# Interface chemistry of a minibinder against the transcriptional regulator Xre

The target was Xre, a helix-turn-helix transcriptional regulator from Streptococcaceae, and the binder was a 93-residue miniprotein. All structures described here, like every gain or loss in binding, were computational estimates rather than measurements.

Target sequence: MVTSKIFFKRLRKLRFRYGLTQNELAEIIGIKRNTYSDWENGKTEPSFENLIKLADLFEVSLDCLLGRE

Starting binder: SEAEAAEASGGPLSDAQIIARIDGILADGNDLYDSPALTRLMTSMVRAKDRAAAEEIYQRASAIIRSQYSGAERERLQRALDDNADIWRNLDQ

Computed backbone of the complex, before any changes:
């Protein structure tokens, strides 16, 4: 499926706002760094479970994270 | 007050701080996604007061890269910077 340009741009921006490398963020949510890197580069999409983990980590709603607000 | 904790991200970076970040990117090696120095430079842009302040940091970093580095190192540094510029420049990228 096509990853939204808004989603991966917001994901990378939020990661930088928290001062995290890709490896650090992947460790926090319990996935491999390459899996996370694929999300930021639009190669794959996170599962619903991982979207919830990201939203909780960044303290934003799913609508905000997905660019629907 | 928590002003001391927030101070690191509030003001403009000096040229010396930008140079230190750029030198750190080279020292962190070839995996730019795991470079703490690149992350700190991008964090400064994302935490800037507005888009104009973020763009100023980018332009100063780009100018330093052009003037003080050359060859493959300059090209790699500039690409690392440009690959992340879309965060504040272009919502469609």
């Amino acid at each position: 499926m096509v990853t939204s340009k808004i989603f991966f741009k917001r994901l990378r921006k939020l990661r930088f706002r928290y001062g995290l490398t890709q490896n650090e963020l992947a460790e926090i949510i319990g996935i491999k760094r390459n899996t996370y890197s694929d999300w930021e580069n639009g190669k794959t999409e996170p599962s619903f479970e991982n979207l919830i983990k990201l939203a909780d980590l960044f303290e934003v709603s799913l609508d905000c994270l997905l660019g629907r607000e | 007050s928590e002003a001391e904790a927030a101070e690191a991200s509030g003001g403009p970076l000096s040229d010396a701080q930008i140079i230190a970040r750029i030198d750190g990117i080279l020292a962190d090696g070839n995996d730019l996604y795991d470079s703490p120095a690149l992350t700190r430079l991008m964090t400064s842009m994302v935490r800037a007061k507005d888009r104009a302040a973020a763009e100023e940091i980018y332009q100063r970093a780009s100018a330093i890269i052009r003037s003080q580095y050359s060859g493959a190192e300059r090209e790699r540094l500039q690409r690392a910077l440009d690959d992340n510029a879309d965060i504040w420049r272009n919502l469609d990228q």

The site comprised a basic helix bearing target R12, K13, F16 and R17, a loop from G19 to T21, and Q22, N23 and R33 beyond it. Binder helices 3 and 5 lay against the basic helix, while the loop preceding helix 3 reached target Q22 and R33. Edited positions always refer to the binder.

## Helix 3 and the flanking positions

Design 1 combined M to I at position 45 with N to F at position 90. M45 had no stable target contact, and N90 only grazed target K9. The variant's predicted grip on the target tightened, and it became the running best. Neither new side chain engaged the target steadily, and binder T39 stopped packing against target F16, so the contacts did not explain the gain.

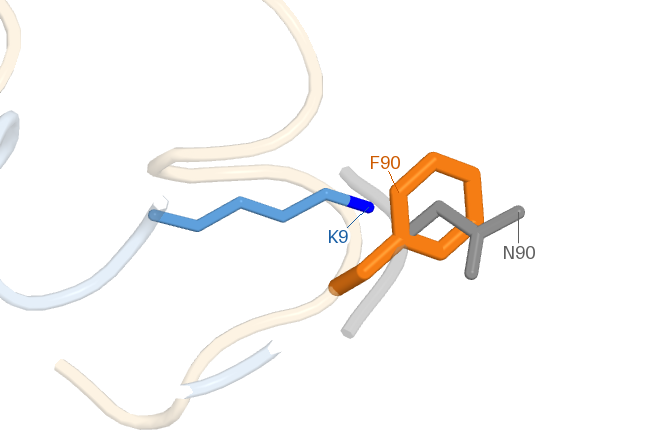
N to F at position 90 near target K9, with the old side chain gray, the new one orange and target residues blue. The close-ups each come from a single predicted structure, whose polar contacts are dashed; the text goes by what most predictions agree on, which may be fewer bonds.

Design 2 introduced D to N at position 31, S to P at position 35 and D to S at position 92. D31 had formed a salt bridge with target R33, S35 had brushed T21, and D92 had a backbone hydrogen bond to K13. The variant was predicted to bind far less favorably than the running best. No reliable pose emerged. Removing acidic groups facing a basic surface may have mattered, as may proline's constraint on the loop.

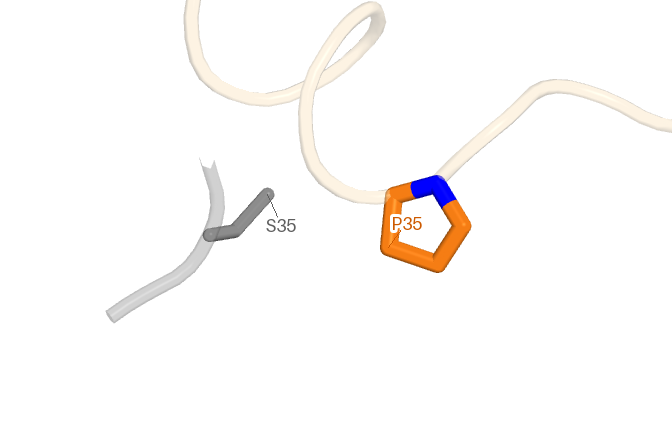
S to P at position 35, overlaid on the earlier pose, with no target residue near enough to draw.

Design 3 changed V to M at position 46, where valine packed against target K13, F16 and R17. Compared with the running best, the edit produced much looser predicted binding. The complex could not be modelled with confidence, but a long, flexible methionine may have fitted less well than compact valine.

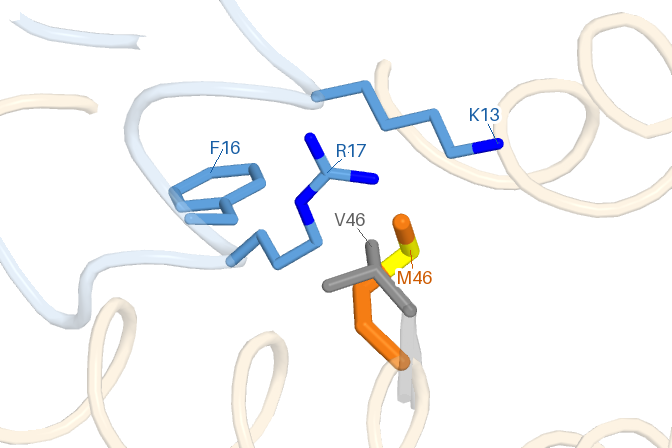
V to M at position 46, with target K13, F16 and R17.

Design 4 made R to L at position 21, T to K at position 43 and A to G at position 52. Only T43 had a steady contact, a hydrogen bond to the backbone of target F16. In terms of predicted binding, the set was an improvement, and it was carried forward. K43 rested against target G19, while L21 and G52 stayed clear of the target. No edit could be credited individually.

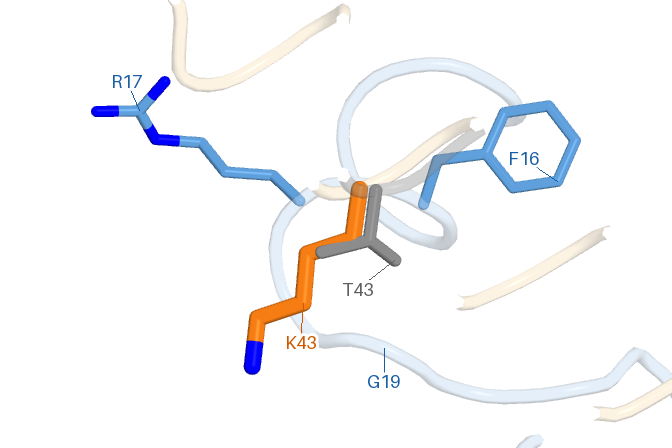
T to K at position 43, with target F16, R17 and G19.

## The surface around target F16

Design 5 paired N to Y at position 84 with I to A at position 87, both in helix 5. N84 had hydrogen-bonded to target R12 and packed on F16, while I87 lay against R12, K13 and F16. Carrying these edits, the binder was predicted to bind far worse than the running best. Its placement was uncertain. Tyrosine may have crowded the site, or alanine may have left a gap.

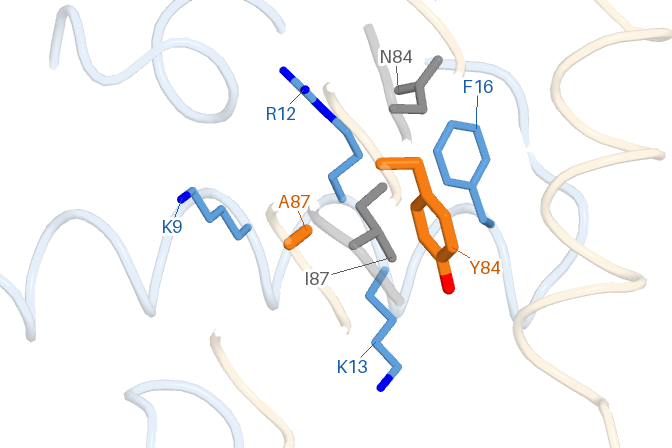
N to Y at position 84 and I to A at position 87, with target K9, R12, K13 and F16.

Design 6 changed K to R at position 43, beside target G19, and I to M at position 87, against R12, K13 and F16. The modelled grip loosened. R43 shifted onto target F16 and R17, and M87 kept isoleucine's partners. Either an arginine close to target R17 or methionine's greater flexibility could have been costly.

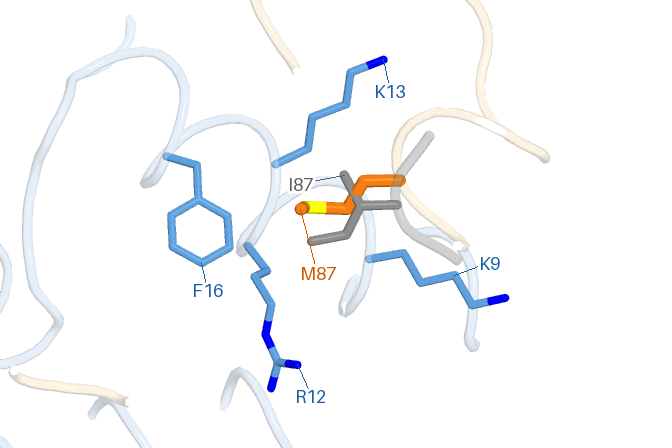
I to M at position 87, with target K9, R12, K13 and F16.

Design 7 changed L to F at position 38, a helix 3 residue with no lasting target contact. The variant was predicted to bind more favorably and became the running best. F38 reached target F16. Binder Y33 also gave up its hydrogen bond to target N41, forming one with R12 and packing against R12 and F16. The added ring probably helped assemble an aromatic cluster around target F16.

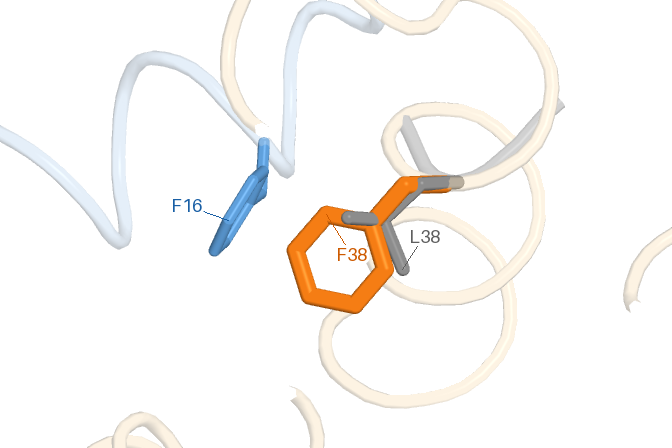
L to F at position 38, with target F16.

Design 8 combined T to I at position 39, V to A at position 46 and I to L at position 87. T39 had covered target G19 and L20, V46 lay on K13, F16 and R17, and I87 on R12, K13 and F16. These edits produced much looser computed binding than the running best. The pose shifted. I39 additionally reached target F16 and T21, but A46 packed only on R17, L87 only on K13, and binder Y33 lost its hydrogen bonds to R12 and Q22. Thinner packing along the basic helix plausibly outweighed the new contacts.

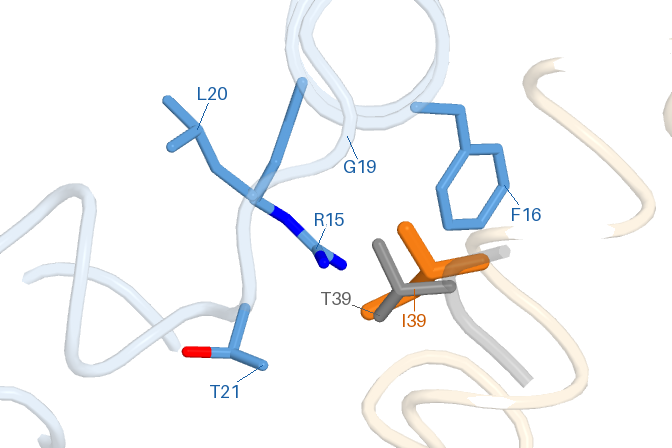
T to I at position 39, with target R15, F16, G19, L20 and T21.

Design 9 changed V to Y at position 46, which packed on target K13, F16 and R17 and had a backbone hydrogen bond to R17. For predicted binding, this was a step backward from the running best. Tyrosine retained those contacts, but binder D86 left target K9 and binder D92 lost its bond to K13. The ring may have displaced the binder's C-terminal end. Size alone was an incomplete explanation, since the smaller methionine had fared worse.

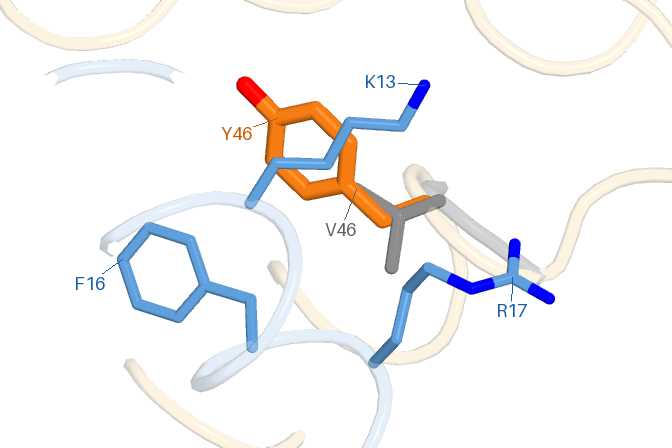
V to Y at position 46, with target K13, F16 and R17.

## Contacts with target K13 and R17

Design 10 changed D to N at position 92, the loop residue with a backbone hydrogen bond to target K13. Carrying this edit, the binder was expected to bind far worse than the running best. N92 still hydrogen-bonded to target K13, but binder V46 lost its backbone bond to R17 and binder D86 its contact with K9. Because the two side chains are similar in shape, the missing negative charge was a likely cause.

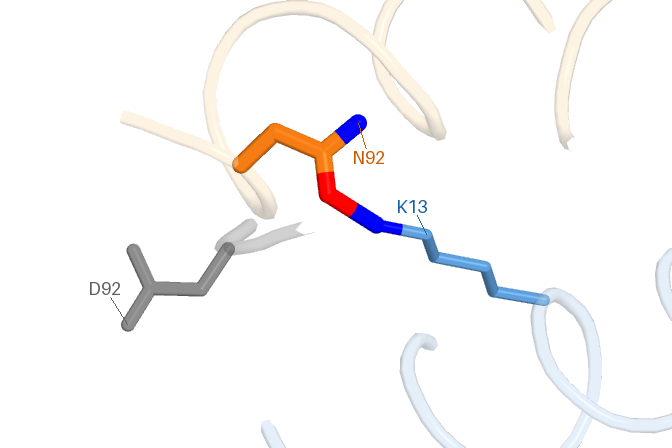
D to N at position 92, with target K13.

Design 11 paired K to T at position 43 with V to L at position 46. K43 had only skimmed target F16, R17 and G19, whereas V46 packed on K13, F16 and R17. The predicted grip loosened sharply. T43 restored the hydrogen bond to the target F16 backbone, but L46 lost R17, and binder N84 no longer packed on F16. This was consistent with a preference for valine, although the edits were not separated.

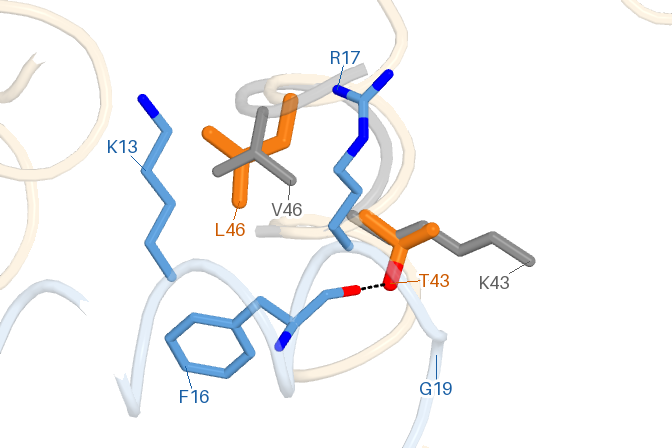
K to T at position 43 and V to L at position 46, with target K13, F16, R17 and G19.

## The loop before helix 3 and its neighbors

Design 12 introduced Y to R at position 33, D to E at position 50 and R to E at position 60. Y33 had hydrogen-bonded to target R12 and the Q22 backbone and packed on R12, F16 and Q22; the others had no steady partners. The variant was computed to bind far less favorably than the running best. The new arginine kept target Q22 and bonded to S37, but abandoned R12 and F16 and approached target R33. Binder N84 also lost its bond to target R12. Charge repulsion and lost packing probably outweighed a new salt bridge from binder E50 to target R17.

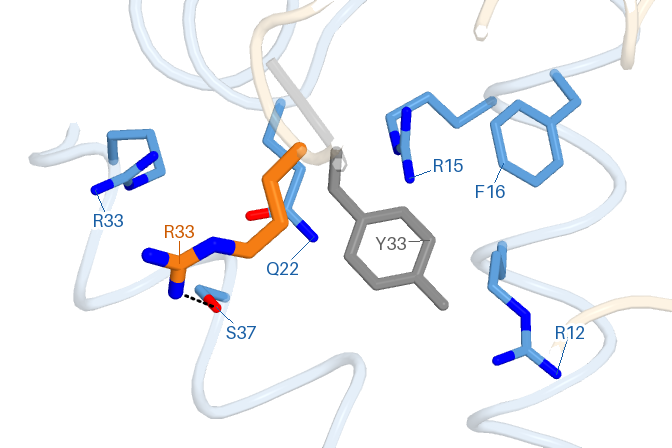
Y to R at position 33, with target R12, R15, F16, Q22, R33 and S37.

Design 13 made F to L at position 38, A to E at position 53 and D to N at position 92. F38 had packed on target F16, A53 had no stable contact, and D92 bonded to K13. The edits produced looser predicted binding than the running best. L38 lost target F16, N92 scarcely reached K13, and binder Y33 returned from R12 and F16 to N41, supporting the idea that F38 positioned it. The contacts did not explain why the loss was smaller than with N92 alone.

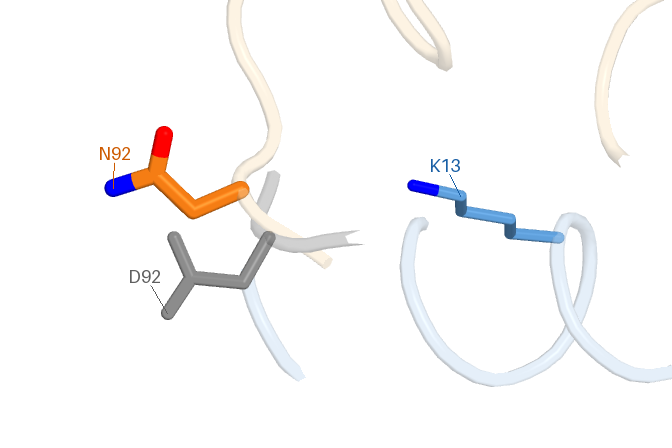
D to N at position 92, with target K13.

Design 14 combined Y to W at position 33, D to G at position 34 and I to M at position 87. Y33 had engaged target R12, F16 and Q22, and I87 had covered R12, K13 and F16. D34 had a salt bridge with target R33 and a hydrogen bond to the N23 backbone. In terms of computed binding, this was a large step backward. W33 and M87 kept their packing partners, and M87 added a backbone bond to target K13. However, W33 lacked the bond to R12, and G34 lost both aspartate interactions, suggesting that packing could not replace these polar contacts.

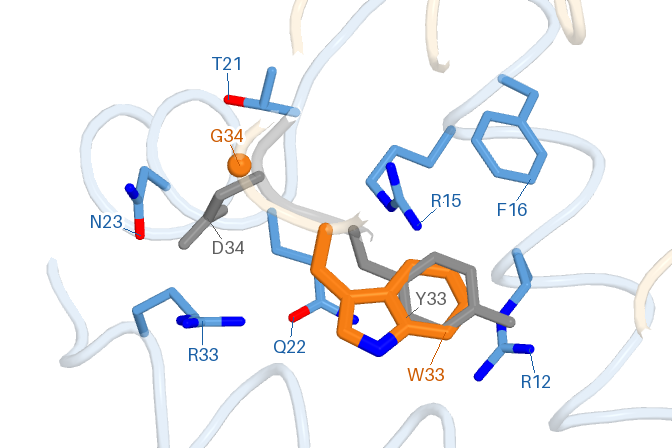
Y to W at position 33 and D to G at position 34, with target R12, R15, F16, T21, Q22, N23 and R33.

Design 15 changed only Y to L at position 33, where tyrosine contacted target R12, F16 and Q22. Carrying leucine, the binder was predicted to bind worse than the running best. L33 kept the backbone bond to target Q22 and packed on R12 and Q22, but lost F16 and the hydrogen bond to R12. Tyrosine's ring and hydroxyl probably both contributed.

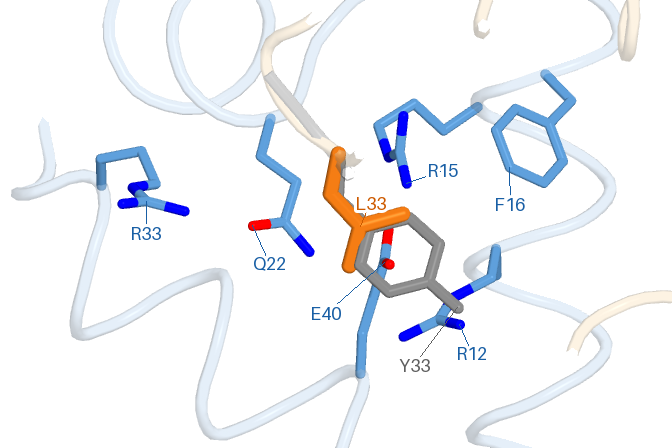
Y to L at position 33, with target R12, R15, F16, Q22, R33 and E40.

Design 16 changed D to G at position 31 and D to N at position 34, both salt-bridge partners of target R33. The modelled grip loosened greatly. G31 made no stable contact, while N34 kept the bond to the target N23 backbone and merely packed against N23 and R33. Binder V46 also lost its backbone bond to target R17. Losing the charge pairing was the likeliest cause.

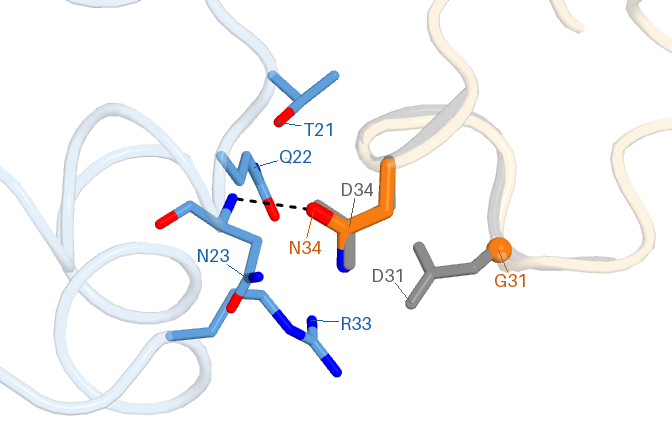
D to G at position 31 and D to N at position 34, with target T21, Q22, N23 and R33.

## What the target wants from a binder

Design 7 was the best overall, with a confidently modelled interface and far better predicted binding than the start. It carried I45 and F90 from design 1, L21, K43 and G52 from design 4, and F38.

Final binder: SEAEAAEASGGPLSDAQIIALIDGILADGNDLYDSPAFTRLMKSIVRAKDRGAAEEIYQRASAIIRSQYSGAERERLQRALDDNADIWRFLDQ

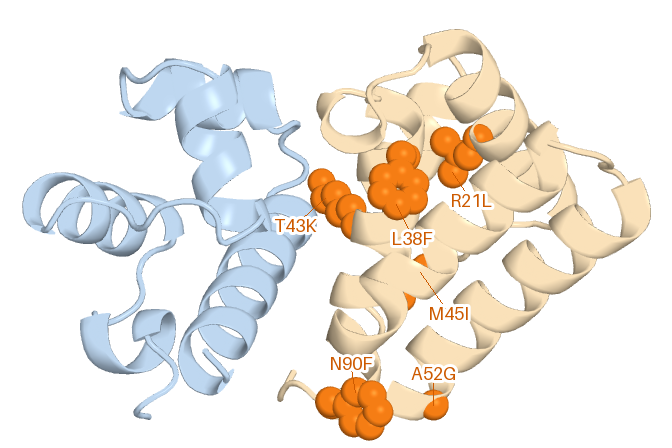
The final complex, with the target pale blue, the binder pale orange and side chains differing from the start as orange spheres.

The predictions favored enclosing target F16 with binder Y33, F38, M42, V46, N84 and I87. Single edits supported phenylalanine at 38, compact valine at 46, and tyrosine at 33, which offered both a ring and a hydrogen bond to target R12. Support for N84 and I87 came only from combined edits, and M42 was never varied.

Around this center, the predictions favored acidic side chains facing the target's basic residues: binder D31 and D34 at target R33, tested only in combinations, and binder D92 near target K13. They argued against neutralizing these aspartates, enlarging position 46, or trading the aromatic rings at 33 and 38 for leucine.